# Antibody Fv design against a bacterial endonuclease

The target is a bacterial endonuclease, possibly a single domain of the full protein.

Target sequence: METEDCKGYIYILTTKDNNVLYIGSTVDLKRRLRQHKNGHTIFTHKYHLSKLVWYQEFASISNARIREKQMKKWNRQWKINIINKLNPHWTDLDL

Starting Fv: VH: QVQLQQPGAELVKPGASVKLSCKASGYTFTKYNMHWVKQRPGHGLEWIGEIALLLDAANYNEKIQKKATLTADKSSSTAFMQLSSLTSEDSAVYYCARQEGLDGIDVWGAGTTVTVSS VL: DILLTQSPAILSVSPGERVSFSCRASQSVDDLLHWYQQRTNGSPRLLIKYASELASGIPSRFSGSGSGTDFTLSINSVESEDIANYYCQQSLSVTDTFGSGTKLEIK

This is the structural model for those sequences.
């Protein structure tokens, strides 16, 4: 069973046309993605941010949140780079 | 426990192809990307490419043109690299190594020594 | 393409001395720079990730620092088993790159 500081995830959502990138973090990736798809998050629903193009698991949610803050400060090209390394076709990972 | 098993050596003729294997054990194969790295005798490490095992998508070093093709067999947890049109410049040790996302490359195979004999 | 320049090519020190390895990137890689040790006839071994985070199982005499373009690996008291080649690697760009390496020798 997980320790007090459980595993965490960082993920990147985009639009159908790949023109807006959203970075988030969560302890439960599948549930969080369902919330985005069901319109339970105002920002991502408004901008149609439902395509998952990247994610990473971290041993602790605390580390994931530190990295999330770092990545939110990155320019767009750096975010595109890490997506292209693992998902060059920008396929919806659809978890 | 976590291991990447590679054959020790392959002897091939110039102009031929070779398919190198990398069998993973002790972890969830599709959770990590698999990298392939070349090292010629007396030289440093040269990144060949990586395969995203969840998506079966490969990304290659743009400077290493048509030598390598990366594939995997998820049912056997084995990654493969096929090298074609071999020359003496392709004689090297080839490593497979795993990485998750932004982390460093934490587990390396022992490497396969490919010798292209004249 | 991000070029990683390692200097010097060879470091020669006595046991117990402190030694530092330099890696410079041609453009910023934030802290996405990692350090590896490769002993003769061995596979590379991850030492430092994210510029300064010690990898699992690595002795505390190893440390890393830097961000952006200038990075340093240090061994605060060199031991004989530290004879190896040391490489930096960045993972920010689509094409990963390794530095040319620094060889550590013990006198």
């Amino acid at each position: 069973m997980e320790t007090e500081d459980c595993k965490g995830y960082i993920y990147i959502l985009t639009t159908k046309d790949n023109n807006v990138l959203y970075i988030g973090s969560t302890v439960d990736l599948k549930r969080r993605l369902r919330q985005h798809k069901n319109g339970h998050t105002i920002f991502t629903h408004k901008y149609h941010l439902s395509k998952l193009v990247w994610y990473q698991e971290f041993a602790s949610i605390s580390n994931a949140r530190i990295r999330e803050k770092q990545m939110k400060k990155w320019n767009r090209q750096w975010k595109i780079n890490i997506i292209n390394k693992l998902n060059p076709h920008w396929t919806d990972l659809d978890l | 426990q976590v291991q990447l098993q590679q054959p020790g050596a392959e002897l091939v003729k110039p102009g031929a192809s070779v398919k190198l294997s990398c069998k993973a054990s002790g972890y969830t194969f599709t959770k990590y990307n698999m990298h392939w790295v070349k090292q010629r005798p007396g030289h440093g490490l040269e990144w060949i490419g990586e395969i995203a095992l969840l998506l079966d998508a490969a990304n290659y070093n743009e400077k290493i043109q048509k030598k390598a093709t990366l594939t995997a067999d998820k049912s056997s947890s084995t990654a493969f690299m096929q090298l074609s049109s071999l020359t003496s410049e392709d004689s090297a040790v080839y490593y497979c190594a795993r990485q998750e996302g932004l982390d460093g490359i934490d587990v390396w195979g022992a490497g396969t020594t490919v010798t292209v004999s004249s | 393409d991000i070029l990683l320049t390692q200097s010097p090519a060879i470091l020669s020190v006595s046991p117990g001395e402190r030694v530092s390895f330099s890696c410079r990137a041609s453009q910023s890689v934030d802290d996405l720079l990692h350090w590896y040790q490769q002993r003769t006839n061995g596979s590379p071994r991850l030492l430092i990730k994210y510029a300064s985070e010690l990898a699992s199982g690595i002795p505390s005499r190893f440390s890393g620092s830097g961000s952006g373009t200038d990075f340093t690996l240090s061994i605060n008291s060199v031991e004989s088993e530290d004879i190896a080649n040391y490489y930096c690697q960045q993972s920010l760009s689509v094409t990963d790159t390794f530095g040319s390496g620094t060889k550590l020798e013990i006198k």

The site spans a strand (W54 to F58), helical residues including R67, Q70, W78 and N81 to L86, and loop residues such as W74, N87 and L93. Binder residues are marked HC (heavy chain) or LC (light chain), and unmarked residues are the target's. Numbering is sequential along each chain.

All structures and effects here come from structure prediction, and real binding may differ. Each mutant is compared with the parent, the best design up to that point.

## 1. LC L32I

LC L32I, in CDR-L1, leaves predicted binding unchanged. Isoleucine rests against W74 as leucine does, so the indole appears to accept either shape, although LC S93 loses its backbone hydrogen bond to K85.

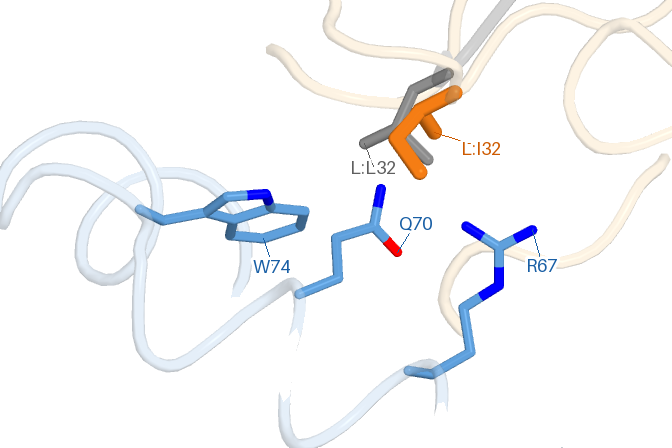
LC L32I beside R67, Q70 and W74, with the old side chain gray, the new one orange and target residues blue. In every panel, a dashed line is a polar contact in that particular model; some don't hold up in repeat predictions, and the text doesn't count them.

## 2. LC S91N

With LC S91N, in CDR-L3, predicted binding is improved. Both serine and asparagine only graze K85, so the contacts do not explain the gain. This mutant becomes the parent.

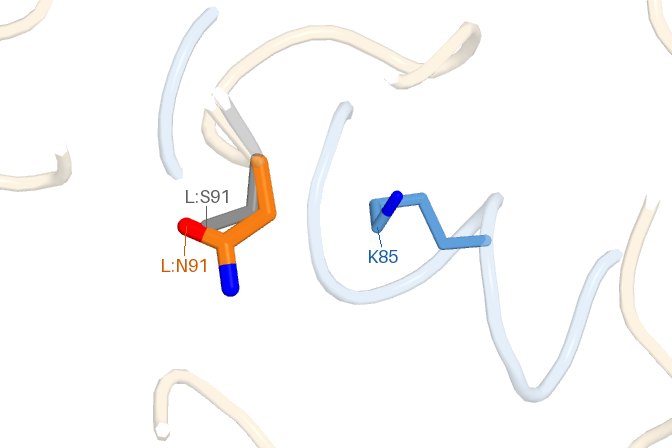
LC S91N near K85.

## 3. LC Y50E

Predicted binding is reduced by LC Y50E, in CDR-L2. Tyrosine lies against R67, whereas glutamate hardly reaches it and forms no salt bridge. HC L102 picks up contact with R67, but this seems a poor substitute for an aromatic ring against the arginine.

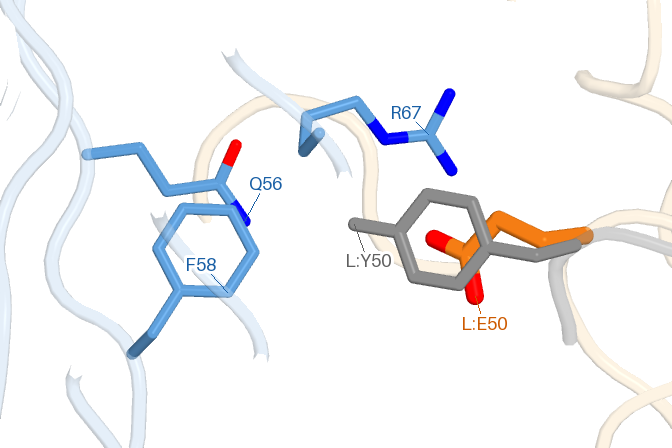
LC Y50E with Q56, F58 and R67.

## 4. HC L102D

HC L102D, in CDR-H3, greatly reduces predicted binding. Leucine nestles among W54, W74 and I82 while its backbone hydrogen-bonds to Q56. With aspartate the model finds no reliable binding arrangement, probably because burying a charge in this hydrophobic patch is costly.

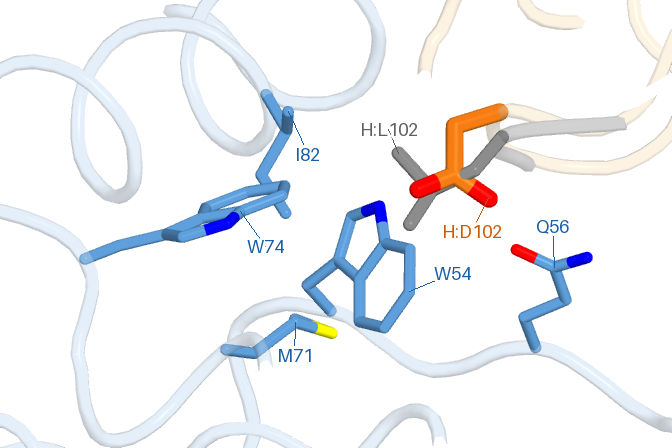
HC L102D laid onto the parent's pose, with W54, Q56, M71, W74 and I82.

## 5. HC E50Y/L102F

For HC E50Y/L102F, predicted binding is about the same. Phenylalanine keeps leucine's contacts and also reaches F58, R67 and M71. In CDR-H2, tyrosine trades glutamate's salt bridge with K85 for packing and a hydrogen bond to that residue's backbone. Gains and losses may cancel, but the pair cannot be separated, and neither mutation is kept.

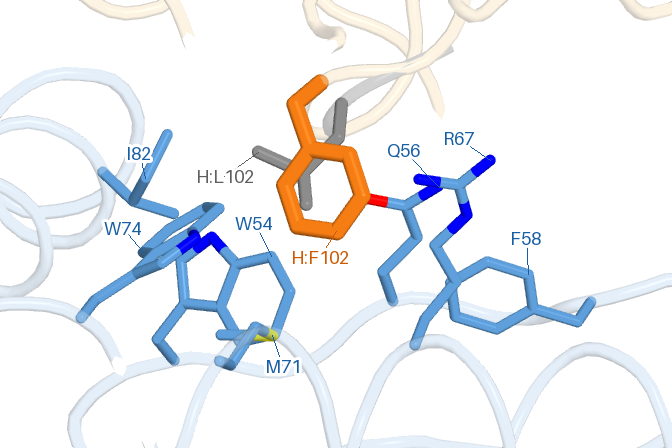
HC L102F among W54, Q56, F58, R67, M71, W74 and I82.

## 6. HC G101D/D103E

Predicted binding is sharply reduced in the CDR-H3 mutant HC G101D/D103E. The new aspartate presses on Q56, which glycine only brushes, and the glutamate has no stable partner. HC E100 loses its hydrogen bond to the E57 backbone, and HC L102 loses W74. Extra bulk and negative charge may distort this already acidic loop.

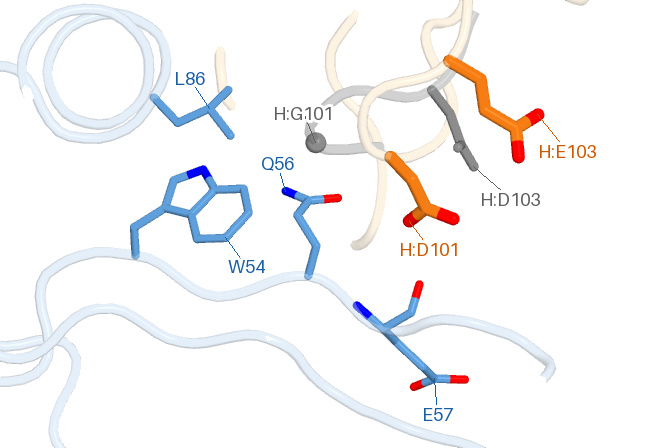
HC G101D/D103E with W54, Q56, E57 and L86.

## 7. LC S28G/D30W

LC S28G/D30W, in CDR-L1, also leaves predicted binding far reduced. Tryptophan contacts K73, W74 and W78 but gives up aspartate's hydrogen bonds to Q70 and W74, and glycine largely lets go of W78. The LC D31 bond to Q70 and the LC S93 bond to K85 vanish too. Added surface apparently cannot replace this polar network, though either mutation could be responsible.

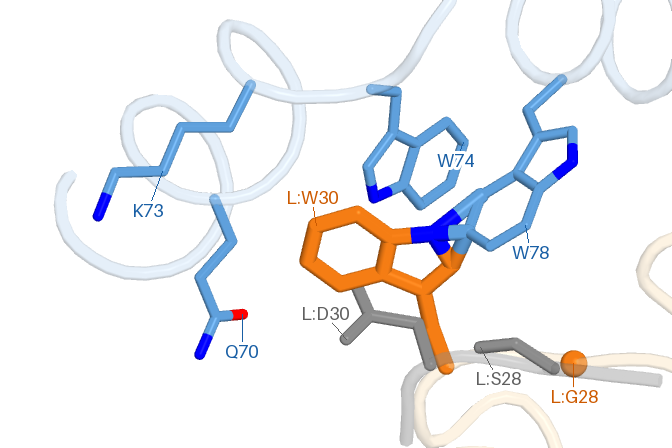
LC S28G/D30W with Q70, K73, W74 and W78.

## 8. HC N33W/E100Q

HC N33W/E100Q improves predicted binding. In CDR-H1, tryptophan extends asparagine's contact with L86 to K85. In CDR-H3, glutamine sits more loosely against the strand and loses the E57 backbone hydrogen bond, but it removes a negative charge near E57. Either the packing or reduced repulsion could account for the gain. Both mutations enter the parent.

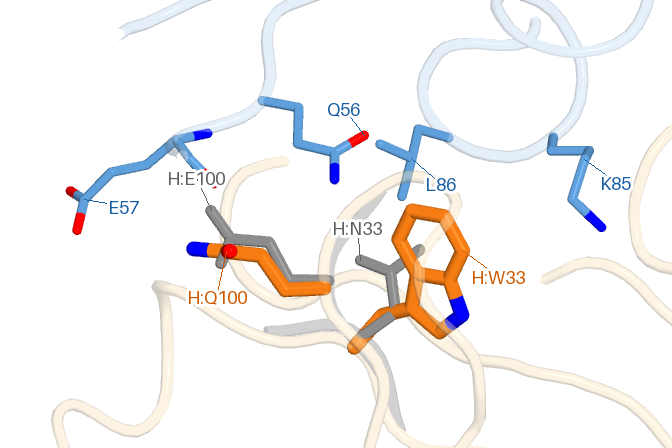
HC N33W/E100Q with Q56, E57, K85 and L86.

## 9. LC L32I

On the new parent, LC L32I again leaves predicted binding unchanged. Contact with W74 persists, while HC Q100 gains a hydrogen bond to the E57 backbone and HC D103 loses one to Q56. Leucine stays.

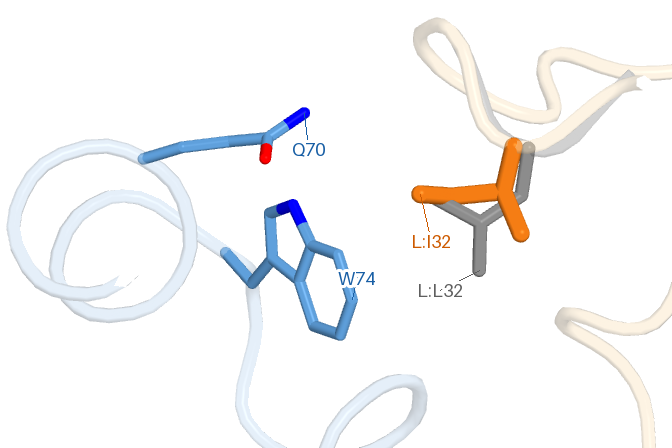
LC L32I with Q70 and W74.

## 10. LC N91Q

LC N91Q gives reduced predicted binding. Glutamine, like asparagine, scarcely meets K85, but its neighbors change: LC L92 loses W74 and LC S93 loses its bond to K85. New hydrogen bonds to N81 and N84 do not compensate. The longer side chain may disturb the shape of CDR-L3.

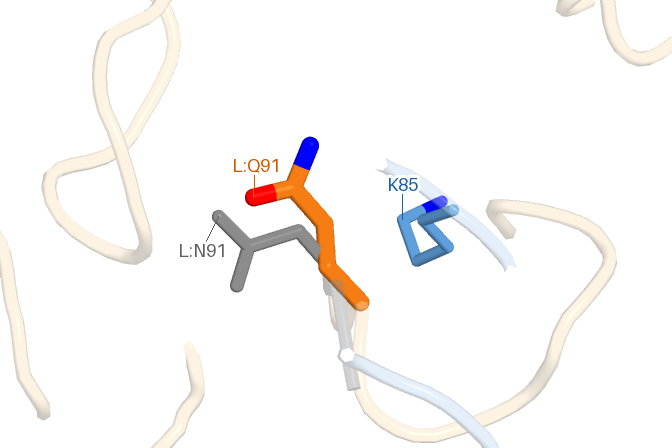
LC N91Q near K85.

## 11. LC D30S/L32I

Predicted binding holds level with LC D30S/L32I. Serine keeps the Q70 hydrogen bond and the W78 contact, giving up the bond to W74, against which isoleucine still rests. A small polar residue therefore seems sufficient at LC 30, even without a charge. The parent is retained.

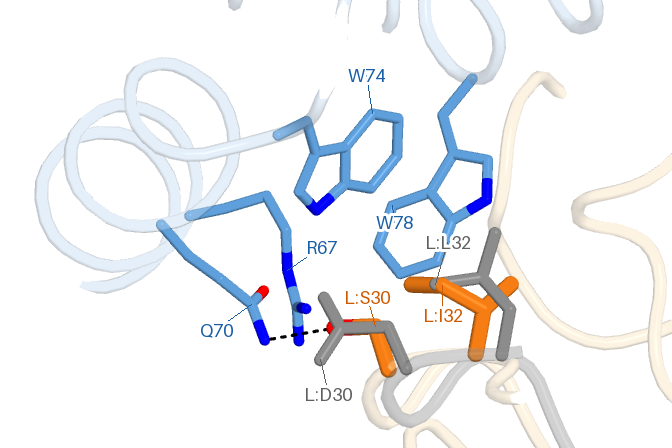
LC D30S/L32I with R67, Q70, W74 and W78.

## 12. HC G101R

With HC G101R, predicted binding is reduced. Glycine just skims Q56, whereas arginine contacts W54, Q56 and L86 and hydrogen-bonds to the Y55 backbone. These additions do not explain the decline; the loop may need glycine's small size or backbone freedom.

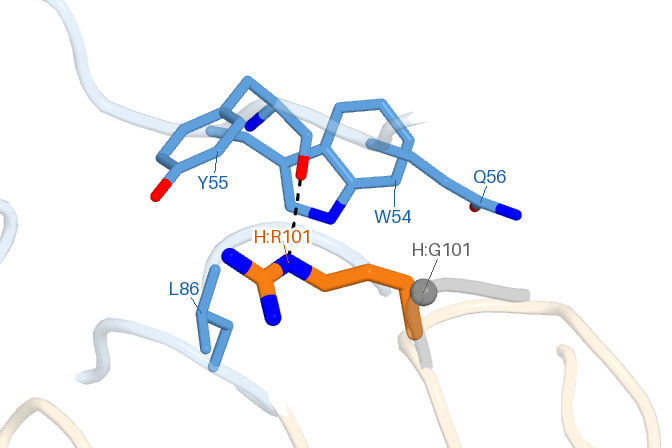
HC G101R with W54, Y55, Q56 and L86.

## 13. LC Y50N

LC Y50N reduces predicted binding. In this parent, tyrosine both lies against R67 and hydrogen-bonds to Q56, while asparagine offers only a hydrogen bond to R67. As with glutamate, a smaller polar group seems unable to replace the ring.

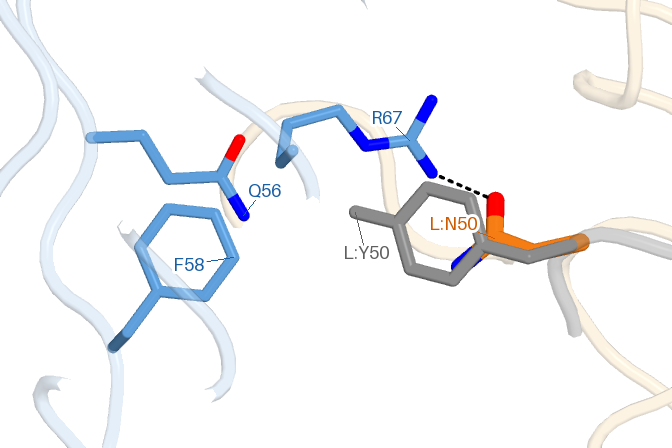
LC Y50N with Q56, F58 and R67.

## 14. HC N59D

Predicted binding is reduced for HC N59D, in CDR-H2. Asparagine sits at the fringe of K85, but aspartate finds no lasting contact, and the salt bridge from HC E50 to K85 breaks. With HC E50 and LC D96 already serving this lysine, another acid may be unwelcome.

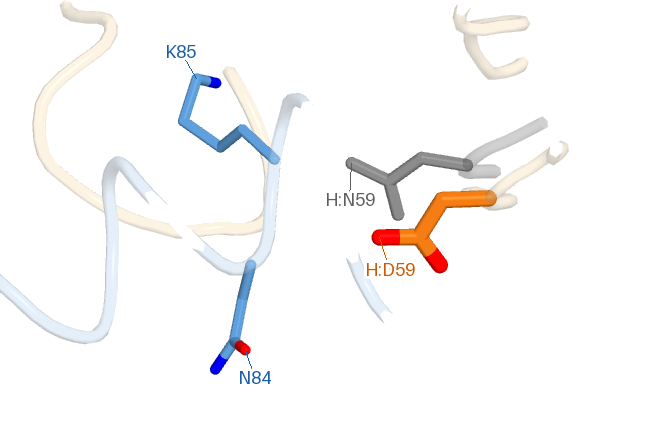
HC N59D near N84 and K85.

## 15. HC N59E

HC N59E likewise reduces predicted binding. The longer acid comes only marginally into contact with N84, K85 and P88 and makes no salt bridge. Both mutations at this position suggest a cost for adding charge that goes unpaired.

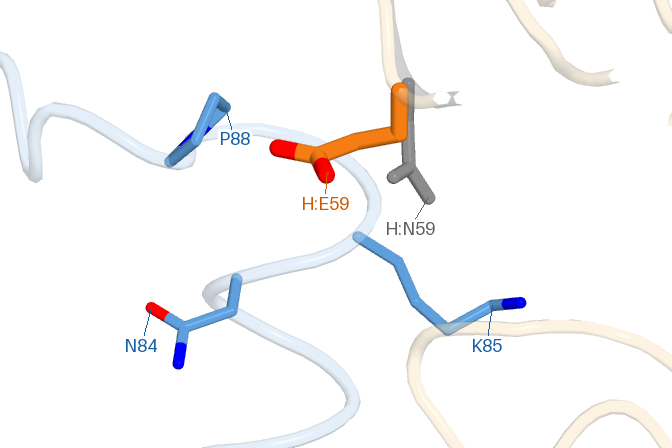
HC N59E near N84, K85 and P88.

## 16. HC L55M/G101P

In HC L55M/G101P, predicted binding is reduced. Methionine, in CDR-H2, keeps L93 and exchanges N87 for L86. Proline presses on W54 and Q56, and the hydrogen bonds to Q56 from HC L102, HC D103 and LC Y50 are lost. A stiffened CDR-H3 is a plausible cause, though methionine may contribute.

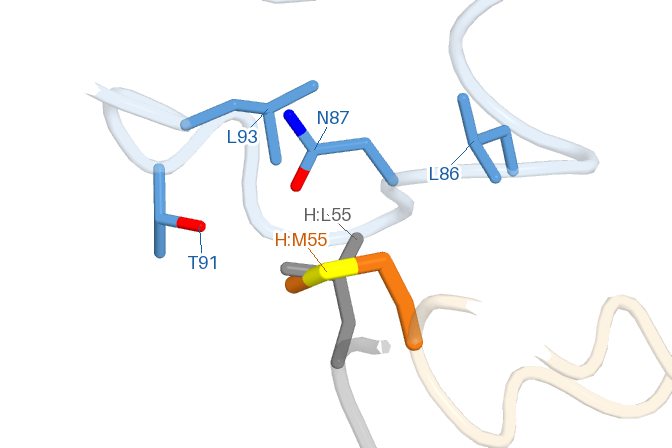
HC L55M with L86, N87, T91 and L93.

## 17. HC W33Q/LC N91S

Combining HC W33Q with LC N91S leads to reduced predicted binding. Glutamine keeps L86 but drops tryptophan's contact with K85, and serine remains peripheral to that lysine. Because LC N91S undoes an earlier gain, the decline need not come from losing tryptophan.

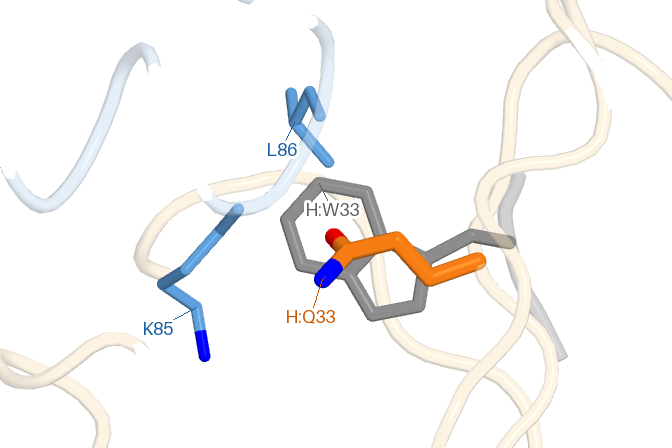
HC W33Q with K85 and L86.

## 18. HC W33N/A52G

Predicted binding is improved by HC W33N/A52G. Asparagine returns, contacting L86 but not K85, and glycine in CDR-H2 gives up most of alanine's contact with L86. HC E50 and HC A57 now close around L86, and HC N59 settles against K85, although the HC E50 salt bridge is lost. Less bulk may let CDR-H2 seat more closely. Both mutations are kept, and neither can be credited alone.

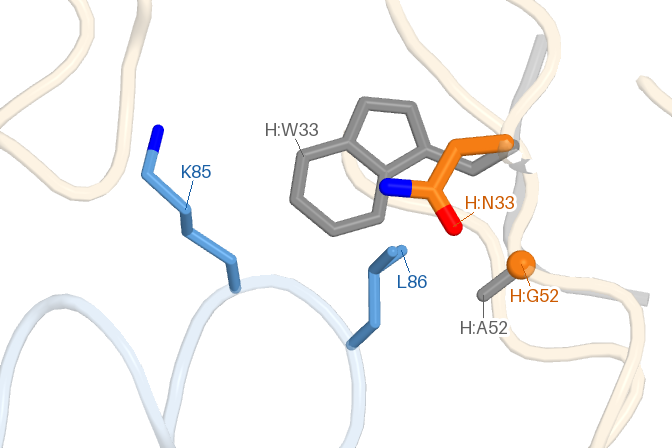
HC W33N/A52G with K85 and L86.

## The final design

The best design carries HC A52G/E100Q and LC S91N, with HC 33 back at its original asparagine. Its predicted binding is greatly improved over the start, and the interface is modelled with confidence.

Final Fv: VH: QVQLQQPGAELVKPGASVKLSCKASGYTFTKYNMHWVKQRPGHGLEWIGEIGLLLDAANYNEKIQKKATLTADKSSSTAFMQLSSLTSEDSAVYYCARQQGLDGIDVWGAGTTVTVSS VL: DILLTQSPAILSVSPGERVSFSCRASQSVDDLLHWYQQRTNGSPRLLIKYASELASGIPSRFSGSGSGTDFTLSINSVESEDIANYYCQQNLSVTDTFGSGTKLEIK

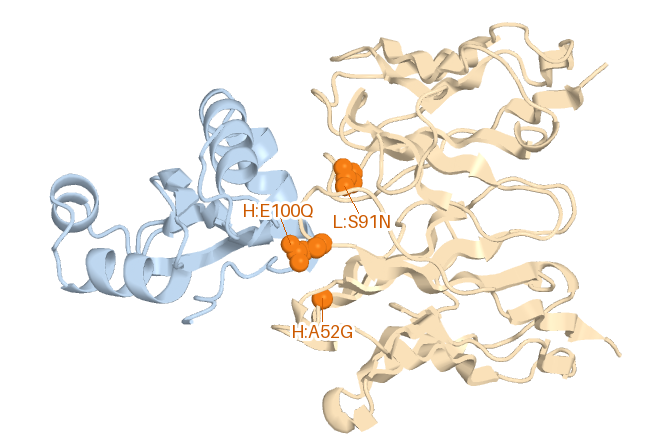
The final complex, with the target pale blue, the binder pale orange and side chains that differ from the start as orange spheres.

## What this target wants

The predictions favor a hydrophobic anchor at HC 102, set among W54, W74 and I82 with its backbone bonded to Q56. Leucine serves, and phenylalanine appears tolerated. They also favor glycine at HC 101 and tyrosine at LC 50, against R67. Neutral glutamine at HC 100, near E57, belongs to the best design but is never tested alone.

On the light chain, the modelled interface uses leucine or isoleucine at LC 32 against W74, a small polar residue at LC 30 toward Q70, and LC L92 against W74 and W78. Asparagine is preferred to serine or glutamine at LC 91. Salt bridges from HC K31 to E57, LC D31 to R67 and LC D96 to K85 remain in the final model, their importance untested. Around L86, the small pairing of HC N33 and HC G52 fares best.

The predictions argue against burying a charge at HC 102, enlarging HC 101, placing an acid at HC 59, swapping the LC 50 ring for a smaller polar group, or disrupting the hydrogen bonds around Q70. Extra contacts alone are a poor guide to predicted binding at this site.